# Side-chain requirements for antibody recognition of a DUF126 domain

A surface that places carboxylates beside exposed hydrophobic rings poses a chemical problem: a binder must cover the nonpolar groups while compensating the charged ones for the water they lose. The site considered here, on a DUF126 domain-containing protein from Gemmatimonadetes, mixes aspartates with phenylalanines and prolines across loops and helices. The binder is an antibody Fv, examined as a ranked series of mutants. All structures and effects are predicted, and none rests on a binding measurement.

Target sequence: MPCLQGRALIAGEIAAPAAVSRVGFNPFASFCDQFDGGIDTAVCGDPQNAELFGEPLTGRIVLAPFCVGSTSAGPCWERMAELGLAPAGLLLPGDVDPLTAGGLILADVWLDTPIVCVDRLGPELLDRVETGDELRVGRDGVVSW

Starting Fv: VH: QVQLQESGPGLVKPSETLSLTCTVSGFDLIFISVHWVRQAPGKGLEWLGVIDHDFDIYYNTPFTSRLTISVDTSKNQFSLKLSSVTAADTAVYYCARGSGLYMSHWGQGTLVTVSS VL: EIVLTQSPDFQSVTPKEKVTITCRASQSVGLYLHWYQQKPDQSPKLLIKHAYELQSGIPSRFSGSGSGTDFTLTINSLEAEDAATYYCQQSIDYPYTFGQGTKLEIK

Co-folded model of the target and the binder:
């Protein structure tokens, strides 16, 4: 089973299907349709993301080259955690941006609803994983598929 | 649930400024875009403009010289001002919110009549 | 600006029939085409977003299809409560525009 070591920004142990974006993942555009709640599964609402538009995100592991968007990015992750609709995790080849990191930390610490986050994984994972593939993440930041 | 409530005068005299307020409750403004749409009696919907979640503002072309959209974040209030009004500006005015691409929640609308 | 032309302008319909309304854009709008219902003396209500995605709380008898320039709203077993005016709206480019509307009435 191939594996990669990253930095566990938000530690946790999860296994779930991948939701793979080979363009930047925009949390506002992807989640904004879901902010009212009242649903069981959030679906990516970003029509500029050809790979993920229409794909389920709740409970899946998002793999993307980086996150993009506005100053609301962190609050978007936090809101989805509050609603019980967030992805199970976020995997990034480089460093997570400060806005996203802030929201993930608040979801973990203030809401006790962690979204597992491993960054600094390098670019290989995006080349080898497709949407729907099972990913496993350990508390030490090891990702296997 | 998020509620939007328009308020303002029902009657405005020609050449004066139409002034409306939309109060948004139950939601943090950084998660929404607020649109203004109007509907003349017996006519279709006309998009006037939007203030997005980053507070950038876009106007429909015919209104760029007369229309001002603004927000007071401390009061969760959005404002619309339309200057130099004529009878053609008589309409029901709506505020609506959504992701910036479509309007998922609408206020009830307020009729503004432009008449002497 | 992008002109949306709906067809028909008006249709008198019988309950339980299948109803089809079209929207044609003057240039491609991709999937940035949305549908609204407006009942008499009410605010518009979002039915369908991004051409085919049903808004939460909308009955499954409503569906949308199309991309680019040609779009269709379908009501698969019309109910009396569906008597309303229907609008398409594009959001690919500013200014956003609506179609002129299609009014459905019950026979």
């Amino acid at each position: 089973m191939p594996c990669l070591q990253g930095r566990a920004l938000i530690a946790g142990e999860i296994a779930a299907p991948a939701a793979v974006s080979r363009v930047g993942f925009n949390p506002f555009a992807s989640f904004c349709d879901q902010f009212d709640g009242g649903i069981d599964t959030a679906v990516c609402g970003d029509p500029q993301n050809a790979e993920l538009f229409g794909e389920p995100l709740t409970g899946r592991i998002v793999l993307a080259p980086f996150c993009v968007g506005s100053t609301s990015a962190g609050p978007c992750w936090e809101r989805m955690a509050e609603l019980g609709l967030a992805p199970a995790g976020l995997l990034l080849p480089g460093d997570v941006d400060p806005l996203t990191a802030g929201g993930l930390i608040l979801a973990d610490v203030w809401l006790d609803t962690p979204i597992v986050c491993v960054d600094r994984l390098g670019p290989e994972l995006l080349d080898r994983v497709e949407t729907g593939d099972e990913l496993r993440v350990g508390r030490d930041g090891v990702v296997s598929w | 649930q998020v509620q939007l409530q328009e308020s303002g005068p029902g009657l405005v005299k020609p050449s004066e400024t139409l002034s409306l307020t939309c109060t948004v409750s139950g939601f943090d403004l950084i998660f929404i875009s607020v649109h203004w749409v109007r509907q003349a009696p017996g006519k279709g919907l006309e998009w006037l403009g939007v203030i997005d979640h980053d507070f950038d503002i876009y106007y429909n072309t015919p209104f760029t010289s007369r229309l001002t959209i603004s927000v007071d974040t401390s009061k969760n209030q959005f404002s619309l001002k339309l200057s130099s009004v004529t009878a053609a500006d008589t309409a029901v005015y709506y505020c609506a919110r959504g992701s910036g691409l479509y309007m998922s929640h609408w206020g009830q609308g307020t009729l503004v009549t432009v008449s002497s | 600006e992008i002109v949306l032309t709906q067809s028909p302008d008006f249709q008198s319909v019988t309950p339980k029939e299948k109803v089809t309304i079209t929207c044609r854009a003057s240039q491609s709008v991709g999937l940035y085409l949305h549908w609204y219902q407006q009942k008499p003396d009410q605010s518009p209500k979002l039915l369908i977003k991004h051409a085919y995605e049903l808004q939460s709380g909308i009955p499954s008898r409503f569906s949308g299809s199309g991309s680019g320039t040609d779009f269709t709203l379908t009501i698969n077993s019309l109910e009396a409560e569906d008597a309303a005016t229907y609008y398409c709206q594009q959001s690919i480019d500013y200014p956003y525009t609506f179609g002129q509307g299609t009014k459905l009435e019950i026979k």

Numbering is sequential along each chain and follows no antibody scheme. Binder residues are marked VH or VL, and each mutant is compared with the working design, the best obtained up to that point.

## VH Ile32→Tyr

The predicted verdict on VH Ile32→Tyr is greatly improved binding. In CDR-H1, isoleucine only grazes target Phe28. Tyrosine lies against target Asp33, Phe35 and Asp36, hydrogen-bonding to the backbone of the latter two and to the Asp36 side chain. This pairing of ring and hydroxyl apparently outweighs the loss of contacts from VH Phe27 to target Phe35 and from VH His105 to target Asp36. The mutation is carried forward.

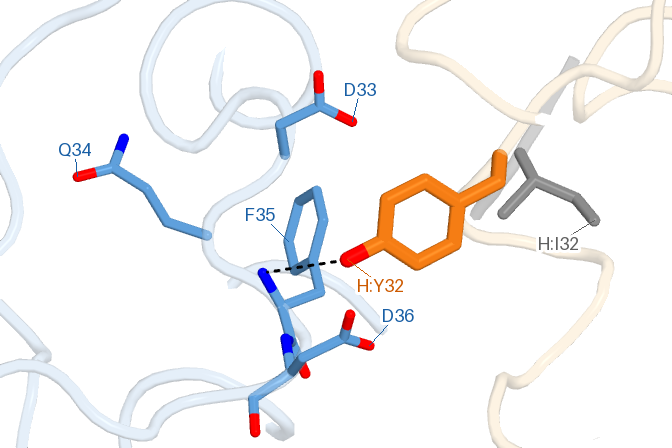
VH Ile32→Tyr, with the old side chain in gray, the new one in orange and target Asp33, Gln34, Phe35 and Asp36 in blue. These views use one predicted model apiece and draw its polar contacts as dashes; a bond that most other predictions lack is treated as absent in the text.

## VH Tyr32→Met

If VH Tyr32→Met is made, binding is expected to be far poorer. Methionine cannot be placed reliably in the model, so its contacts are unknown, but it has neither the ring nor the hydroxyl with which tyrosine engages the acidic loop. Tyrosine stays.

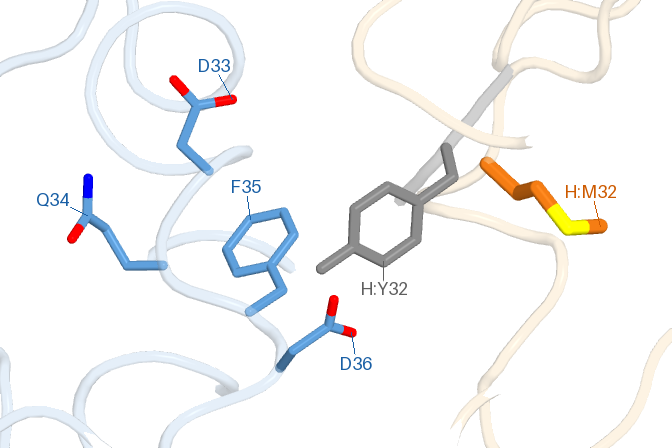
VH Tyr32→Met beside target Asp33, Phe35 and Asp36.

## VH Ser99→Tyr

The VH Ser99→Tyr mutant is predicted to associate less readily than the working design. The CDR-H3 serine lightly brushes target Phe28, Cys32 and Asp33, whereas tyrosine presses against target Phe28, Ala29 and Cys32. However, VH His53 loses its packing with target Ser70, and VH Asp54 its hydrogen bond to target Thr71. The added bulk may therefore unseat CDR-H2, and serine is retained.

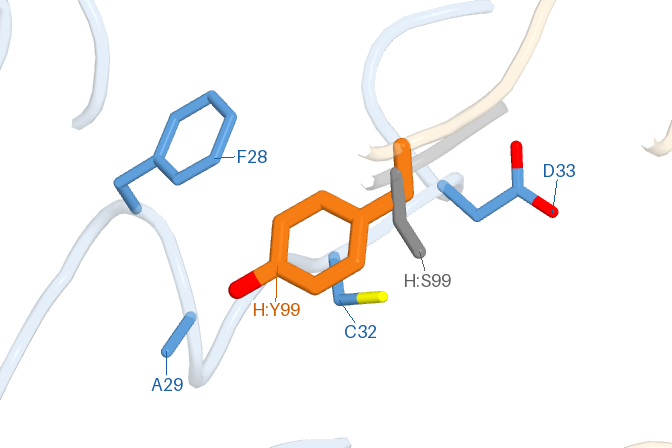
VH Ser99→Tyr with target Phe28, Ala29, Cys32 and Asp33.

## VL Tyr52→Leu

For VL Tyr52→Leu, computed binding holds about steady. This CDR-L2 tyrosine has only marginal contact with target Phe53, and leucine makes no lasting contact, which suggests that the ring contributes little. Packing between VH His53 and target Ser70 also lapses without evident cost. The working design is unchanged.

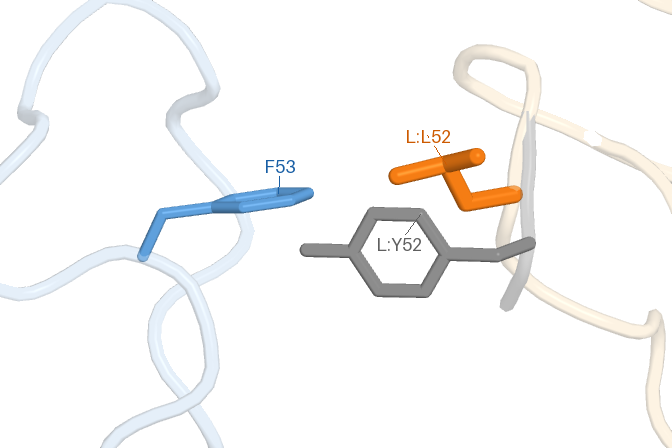
VL Tyr52→Leu near target Phe53.

## VH Gly26→Tyr and VH Ile30→Val

If VH Gly26→Tyr and VH Ile30→Val are made together, predicted binding is much poorer. Glycine lies just within reach of target Asp36, and its replacement finds no stable partner. Isoleucine rests on target Pro75, while the shorter valine merely skims target Phe28, Ser72 and Pro75. Lost packing or a distorted CDR-H1 could be responsible, but the pair does not separate them. Neither is kept.

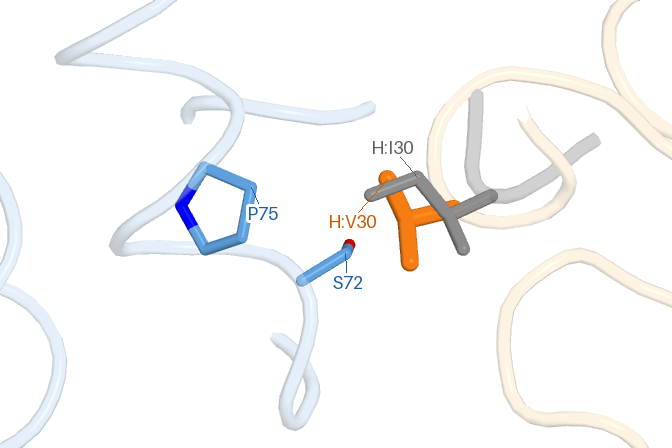
VH Ile30→Val with target Ser72 and Pro75.

## VH Asp54→Glu and VL Glu53→Leu

The mutant carrying VH Asp54→Glu and VL Glu53→Leu is modelled to associate more readily than the working design. In CDR-H2, aspartate hydrogen-bonds to target Thr71, whereas the longer glutamate bonds to that residue's backbone and lies against target Ser70. In CDR-L2, leucine covers target Phe53, which glutamate scarcely reached. A hydrogen bond to target Asp33 passes from VH Tyr102 to VH Ser104, and VH His53 stops packing against target Ser70.

Longer reach in VH and a nonpolar match in VL are both plausible causes, although neither is isolated. Both mutations enter the working design.

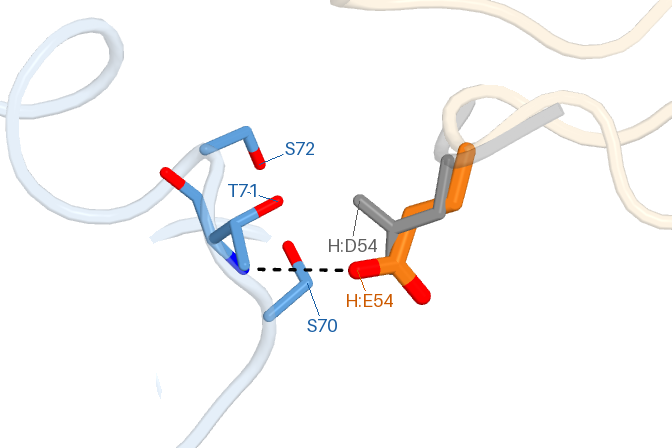
VH Asp54→Glu with target Ser70, Thr71 and Ser72.

## VH Tyr32→Asn

The predicted verdict on VH Tyr32→Asn is weakened binding. Asparagine sustains none of tyrosine's contacts with target Asp33, Phe35 and Asp36, probably because its amide is too close to the main chain to reach them. New packing between VL Leu31 and target Phe53 does not compensate, and the mutant is set aside.

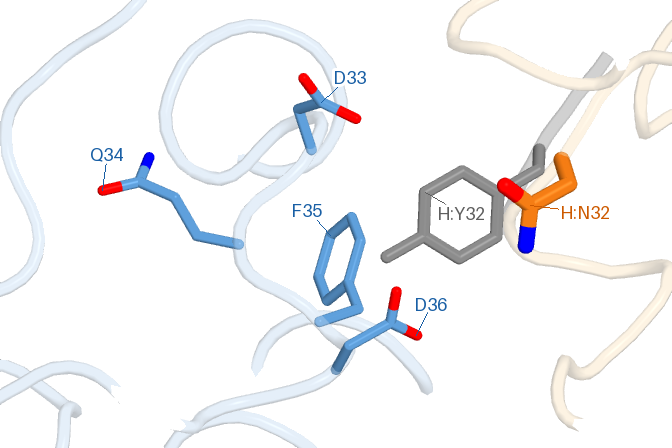
VH Tyr32→Asn beside target Asp33, Phe35 and Asp36.

## VH Tyr32→Phe and VH Ser99→Gly

With VH Tyr32→Phe and VH Ser99→Gly, binding is expected to be poorer. Phenylalanine still meets target Asp33 and Phe35, but gives up tyrosine's hydrogen bonds and its packing against target Asp36. Glycine exchanges serine's faint contacts for a backbone hydrogen bond to target Asp33, and VL Leu31 gains contact with target Phe53. The missing hydroxyl is a likely cause, though added flexibility in CDR-H3 could contribute. Neither mutation is adopted.

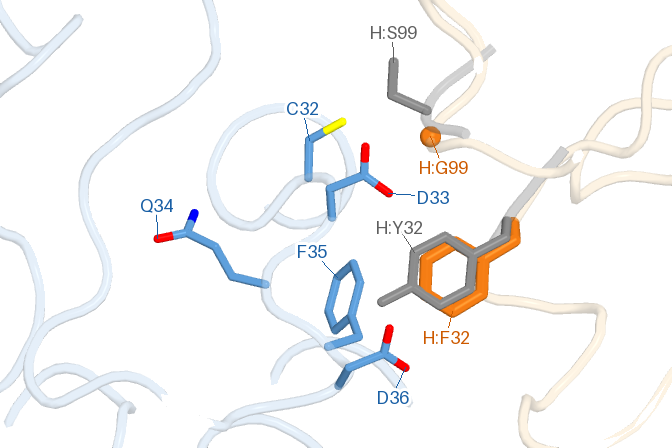
VH Tyr32→Phe and VH Ser99→Gly with target Cys32 through Asp36.

## VH Tyr32→Val

The VH Tyr32→Val mutant is predicted to associate far less readily than the working design. Valine keeps no hold on the target loop from Asp33 to Asp36. Like the original isoleucine, it is branched, nonpolar and presumably too short. VH Tyr102 regains its hydrogen bond to target Asp33 without offsetting the loss, so the mutation is dropped.

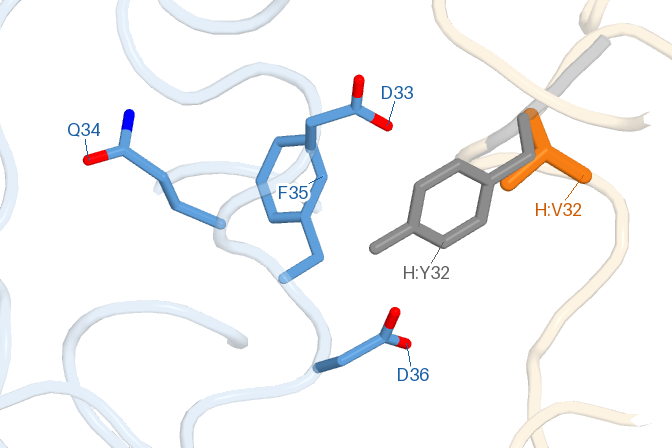
VH Tyr32→Val beside target Asp33, Phe35 and Asp36.

## VH His53→Leu

For VH His53→Leu, computed binding worsens. Leucine preserves this CDR-H2 position's packing against target Phe28 but cannot reproduce histidine's hydrogen bond to target Ser70. VH Tyr32 also loses its bond to the backbone of target Asp36. Hydrophobic contact alone seems insufficient here, and histidine remains.

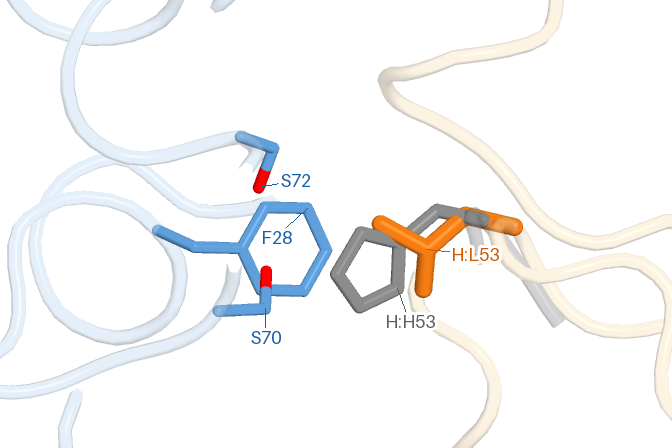
VH His53→Leu with target Phe28, Ser70 and Ser72.

## VH Arg97→Leu and VL Leu53→Thr

If VH Arg97→Leu and VL Leu53→Thr are combined, predicted binding is far poorer. The CDR-H3 arginine forms salt bridges with target Asp33 and Asp36, while leucine in its place has no persistent contact. In VL, threonine retains only a trace of leucine's packing against target Phe53. Removing a countercharge from the acidic loop is probably costly, but its share of the effect is unresolved. Both mutations are rejected.

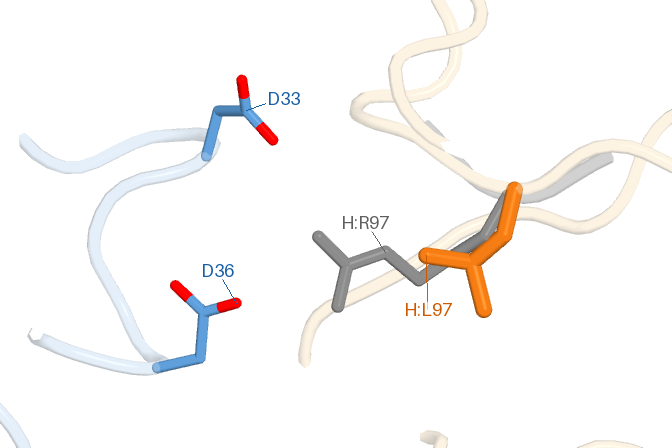
VH Arg97→Leu with target Asp33 and Asp36.

## VH Leu101→Asn

The VH Leu101→Asn mutant is modelled to associate more readily than the working design. Neither side chain contacts the target consistently in this comparison. Nearby in CDR-H3, VH Ser99 gains packing against target Asp33, and VH Tyr102 replaces VH Ser104 as a hydrogen-bond partner for it. Packing is lost between VH Tyr32 and target Asp33, and between VL Tyr52 and target Phe53. These exchanges do not clearly explain the gain, which may arise from loop conformation. Asparagine is carried forward.

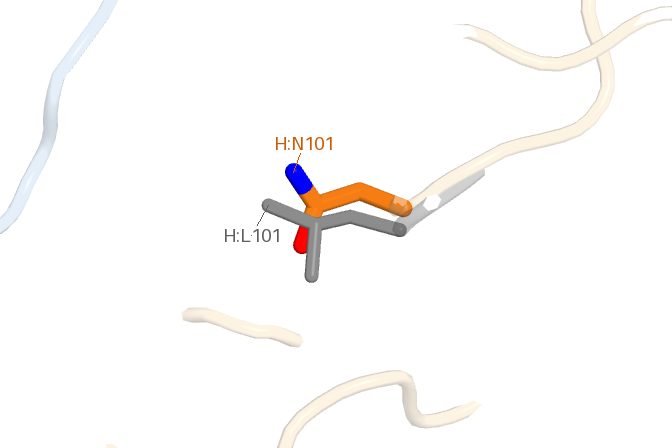
VH Leu101→Asn, with no target residue near enough to draw.

## VH Tyr32→Asn in the VH Asn101 background

The predicted verdict on VH Tyr32→Asn in this background is sharply weakened binding. Asparagine again forfeits the packing and hydrogen bonds at target Phe35 and Asp36. VH Ser99 also loses its packing with target Asp33, although VL Tyr52 returns to target Phe53. The altered CDR-H3 evidently does not relieve the need for tyrosine, which is kept.

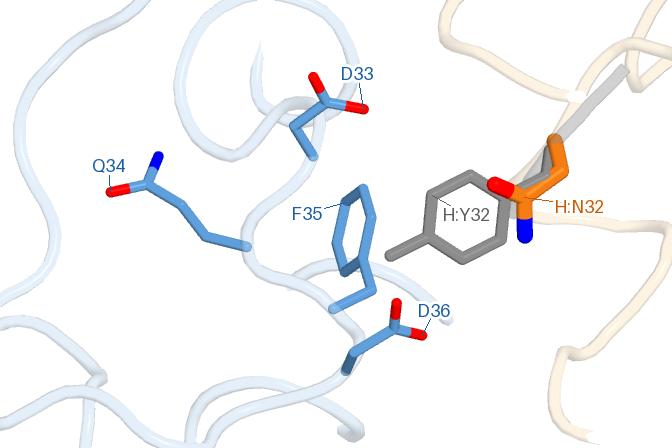
VH Tyr32→Asn with target Asp33 through Asp36.

## VH Tyr102→Phe and VL Tyr52→Lys

If VH Tyr102→Phe and VL Tyr52→Lys are introduced, binding is expected to be comparable. Phenylalanine loses the hydrogen bond to target Asp33 but lies against both that residue and target Cys32. Lysine settles against target Phe53, which tyrosine only grazed. In addition, VH Ser99 meets target Cys32, VH Ser104 hydrogen-bonds to target Asp33, and VL His50 bonds to the backbone of target Gly45. These gains may balance the lost hydroxyl. The working design stands.

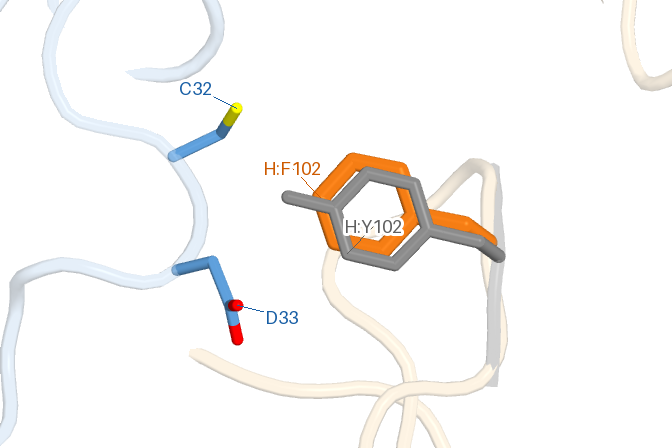
VH Tyr102→Phe with target Cys32 and Asp33.

## VL Leu53→Tyr

The VL Leu53→Tyr mutant is predicted to associate about as readily as the working design. Both side chains rest against target Phe53 and no other contact changes, suggesting that aliphatic and aromatic surfaces serve equally well. Leucine is retained.

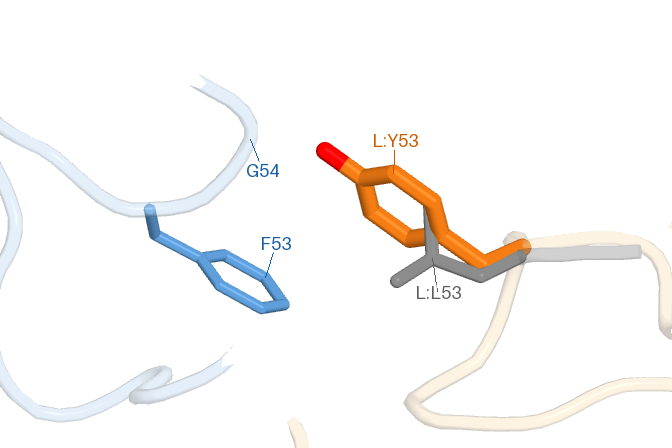
VL Leu53→Tyr with target Phe53 and Gly54.

## VH Gly26→Asp

For VH Gly26→Asp, computed binding worsens greatly. Glycine's slight contact with target Asp36 disappears, and aspartate finds no steady partner. VH Tyr32 loses its packing against target Asp36 and its bond to the target Phe35 backbone, while VH Tyr102 loses its bond to target Asp33. Contacts gained by VH Ile30 with target Pro75, and by VH His53 and Glu54 with target Ser70, do not compensate.

Charge repulsion may contribute. However, the double mutant with neutral tyrosine here also fares badly, so CDR-H1 may depend on glycine's small size or backbone freedom. Glycine stays.

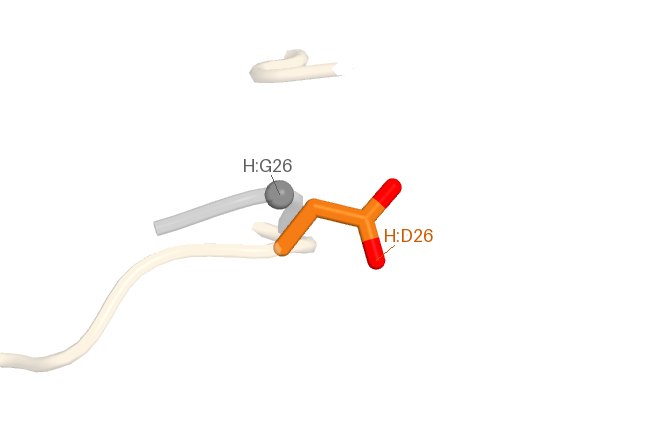
VH Gly26→Asp, with no target residue near enough to draw.

## The resulting design and the requirements of the site

The best design overall carries VH Ile32→Tyr, VH Asp54→Glu, VH Leu101→Asn and VL Glu53→Leu. It is predicted to bind far better than the starting Fv, and its interface is modelled with confidence.

Resulting Fv: VH: QVQLQESGPGLVKPSETLSLTCTVSGFDLIFYSVHWVRQAPGKGLEWLGVIDHEFDIYYNTPFTSRLTISVDTSKNQFSLKLSSVTAADTAVYYCARGSGNYMSHWGQGTLVTVSS VL: EIVLTQSPDFQSVTPKEKVTITCRASQSVGLYLHWYQQKPDQSPKLLIKHAYLLQSGIPSRFSGSGSGTDFTLTINSLEAEDAATYYCQQSIDYPYTFGQGTKLEIK

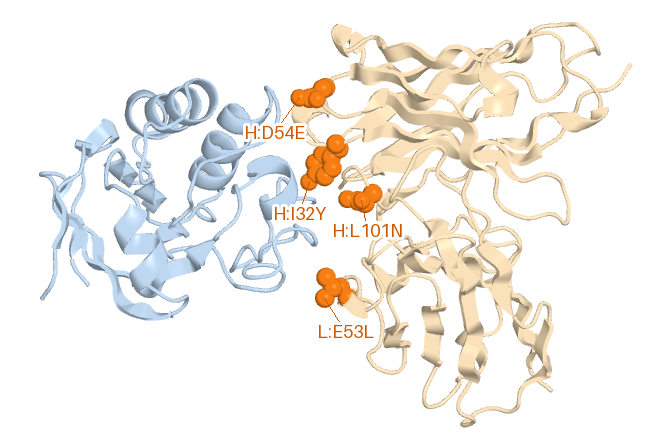
The whole complex, with the target in pale blue, the Fv in pale orange and side chains that differ from the start as orange spheres.

The predictions favor, above all, a close chemical match to the target loop from Asp33 to Asp36. Tyrosine at VH 32 provides reach, packing and hydrogen bonds, and no alternative tried there equals it. VH Arg97 and the framework residue VL Lys49 supply positive charge, while VH Ser99 and an aromatic ring at VH 102 lie against target Asp33.

Around this center, the favored design covers nonpolar groups and pairs polar ones. VH Phe31 meets target Phe35, Pro75, Cys76 and Arg79. The polar ring of VH His53 sits against target Phe28, and VH Glu54 hydrogen-bonds to target Ser70 and Thr71. VL Leu31, Tyr32 and His50 gather around target Pro47, with the tyrosine also bonding to target Gln48. Either leucine or tyrosine at VL 53 covers target Phe53. VL 52 appears tolerant, and asparagine is preferred to leucine at VH 101, probably for indirect reasons.

The predictions argue against replacing VH Tyr32 or VH Gly26, placing a bulky ring at VH 99, or making VH 53 purely aliphatic. On the weaker evidence of paired mutations, they also discourage removing the charge at VH 97, shortening VH Ile30, or putting a small polar residue at VL 53.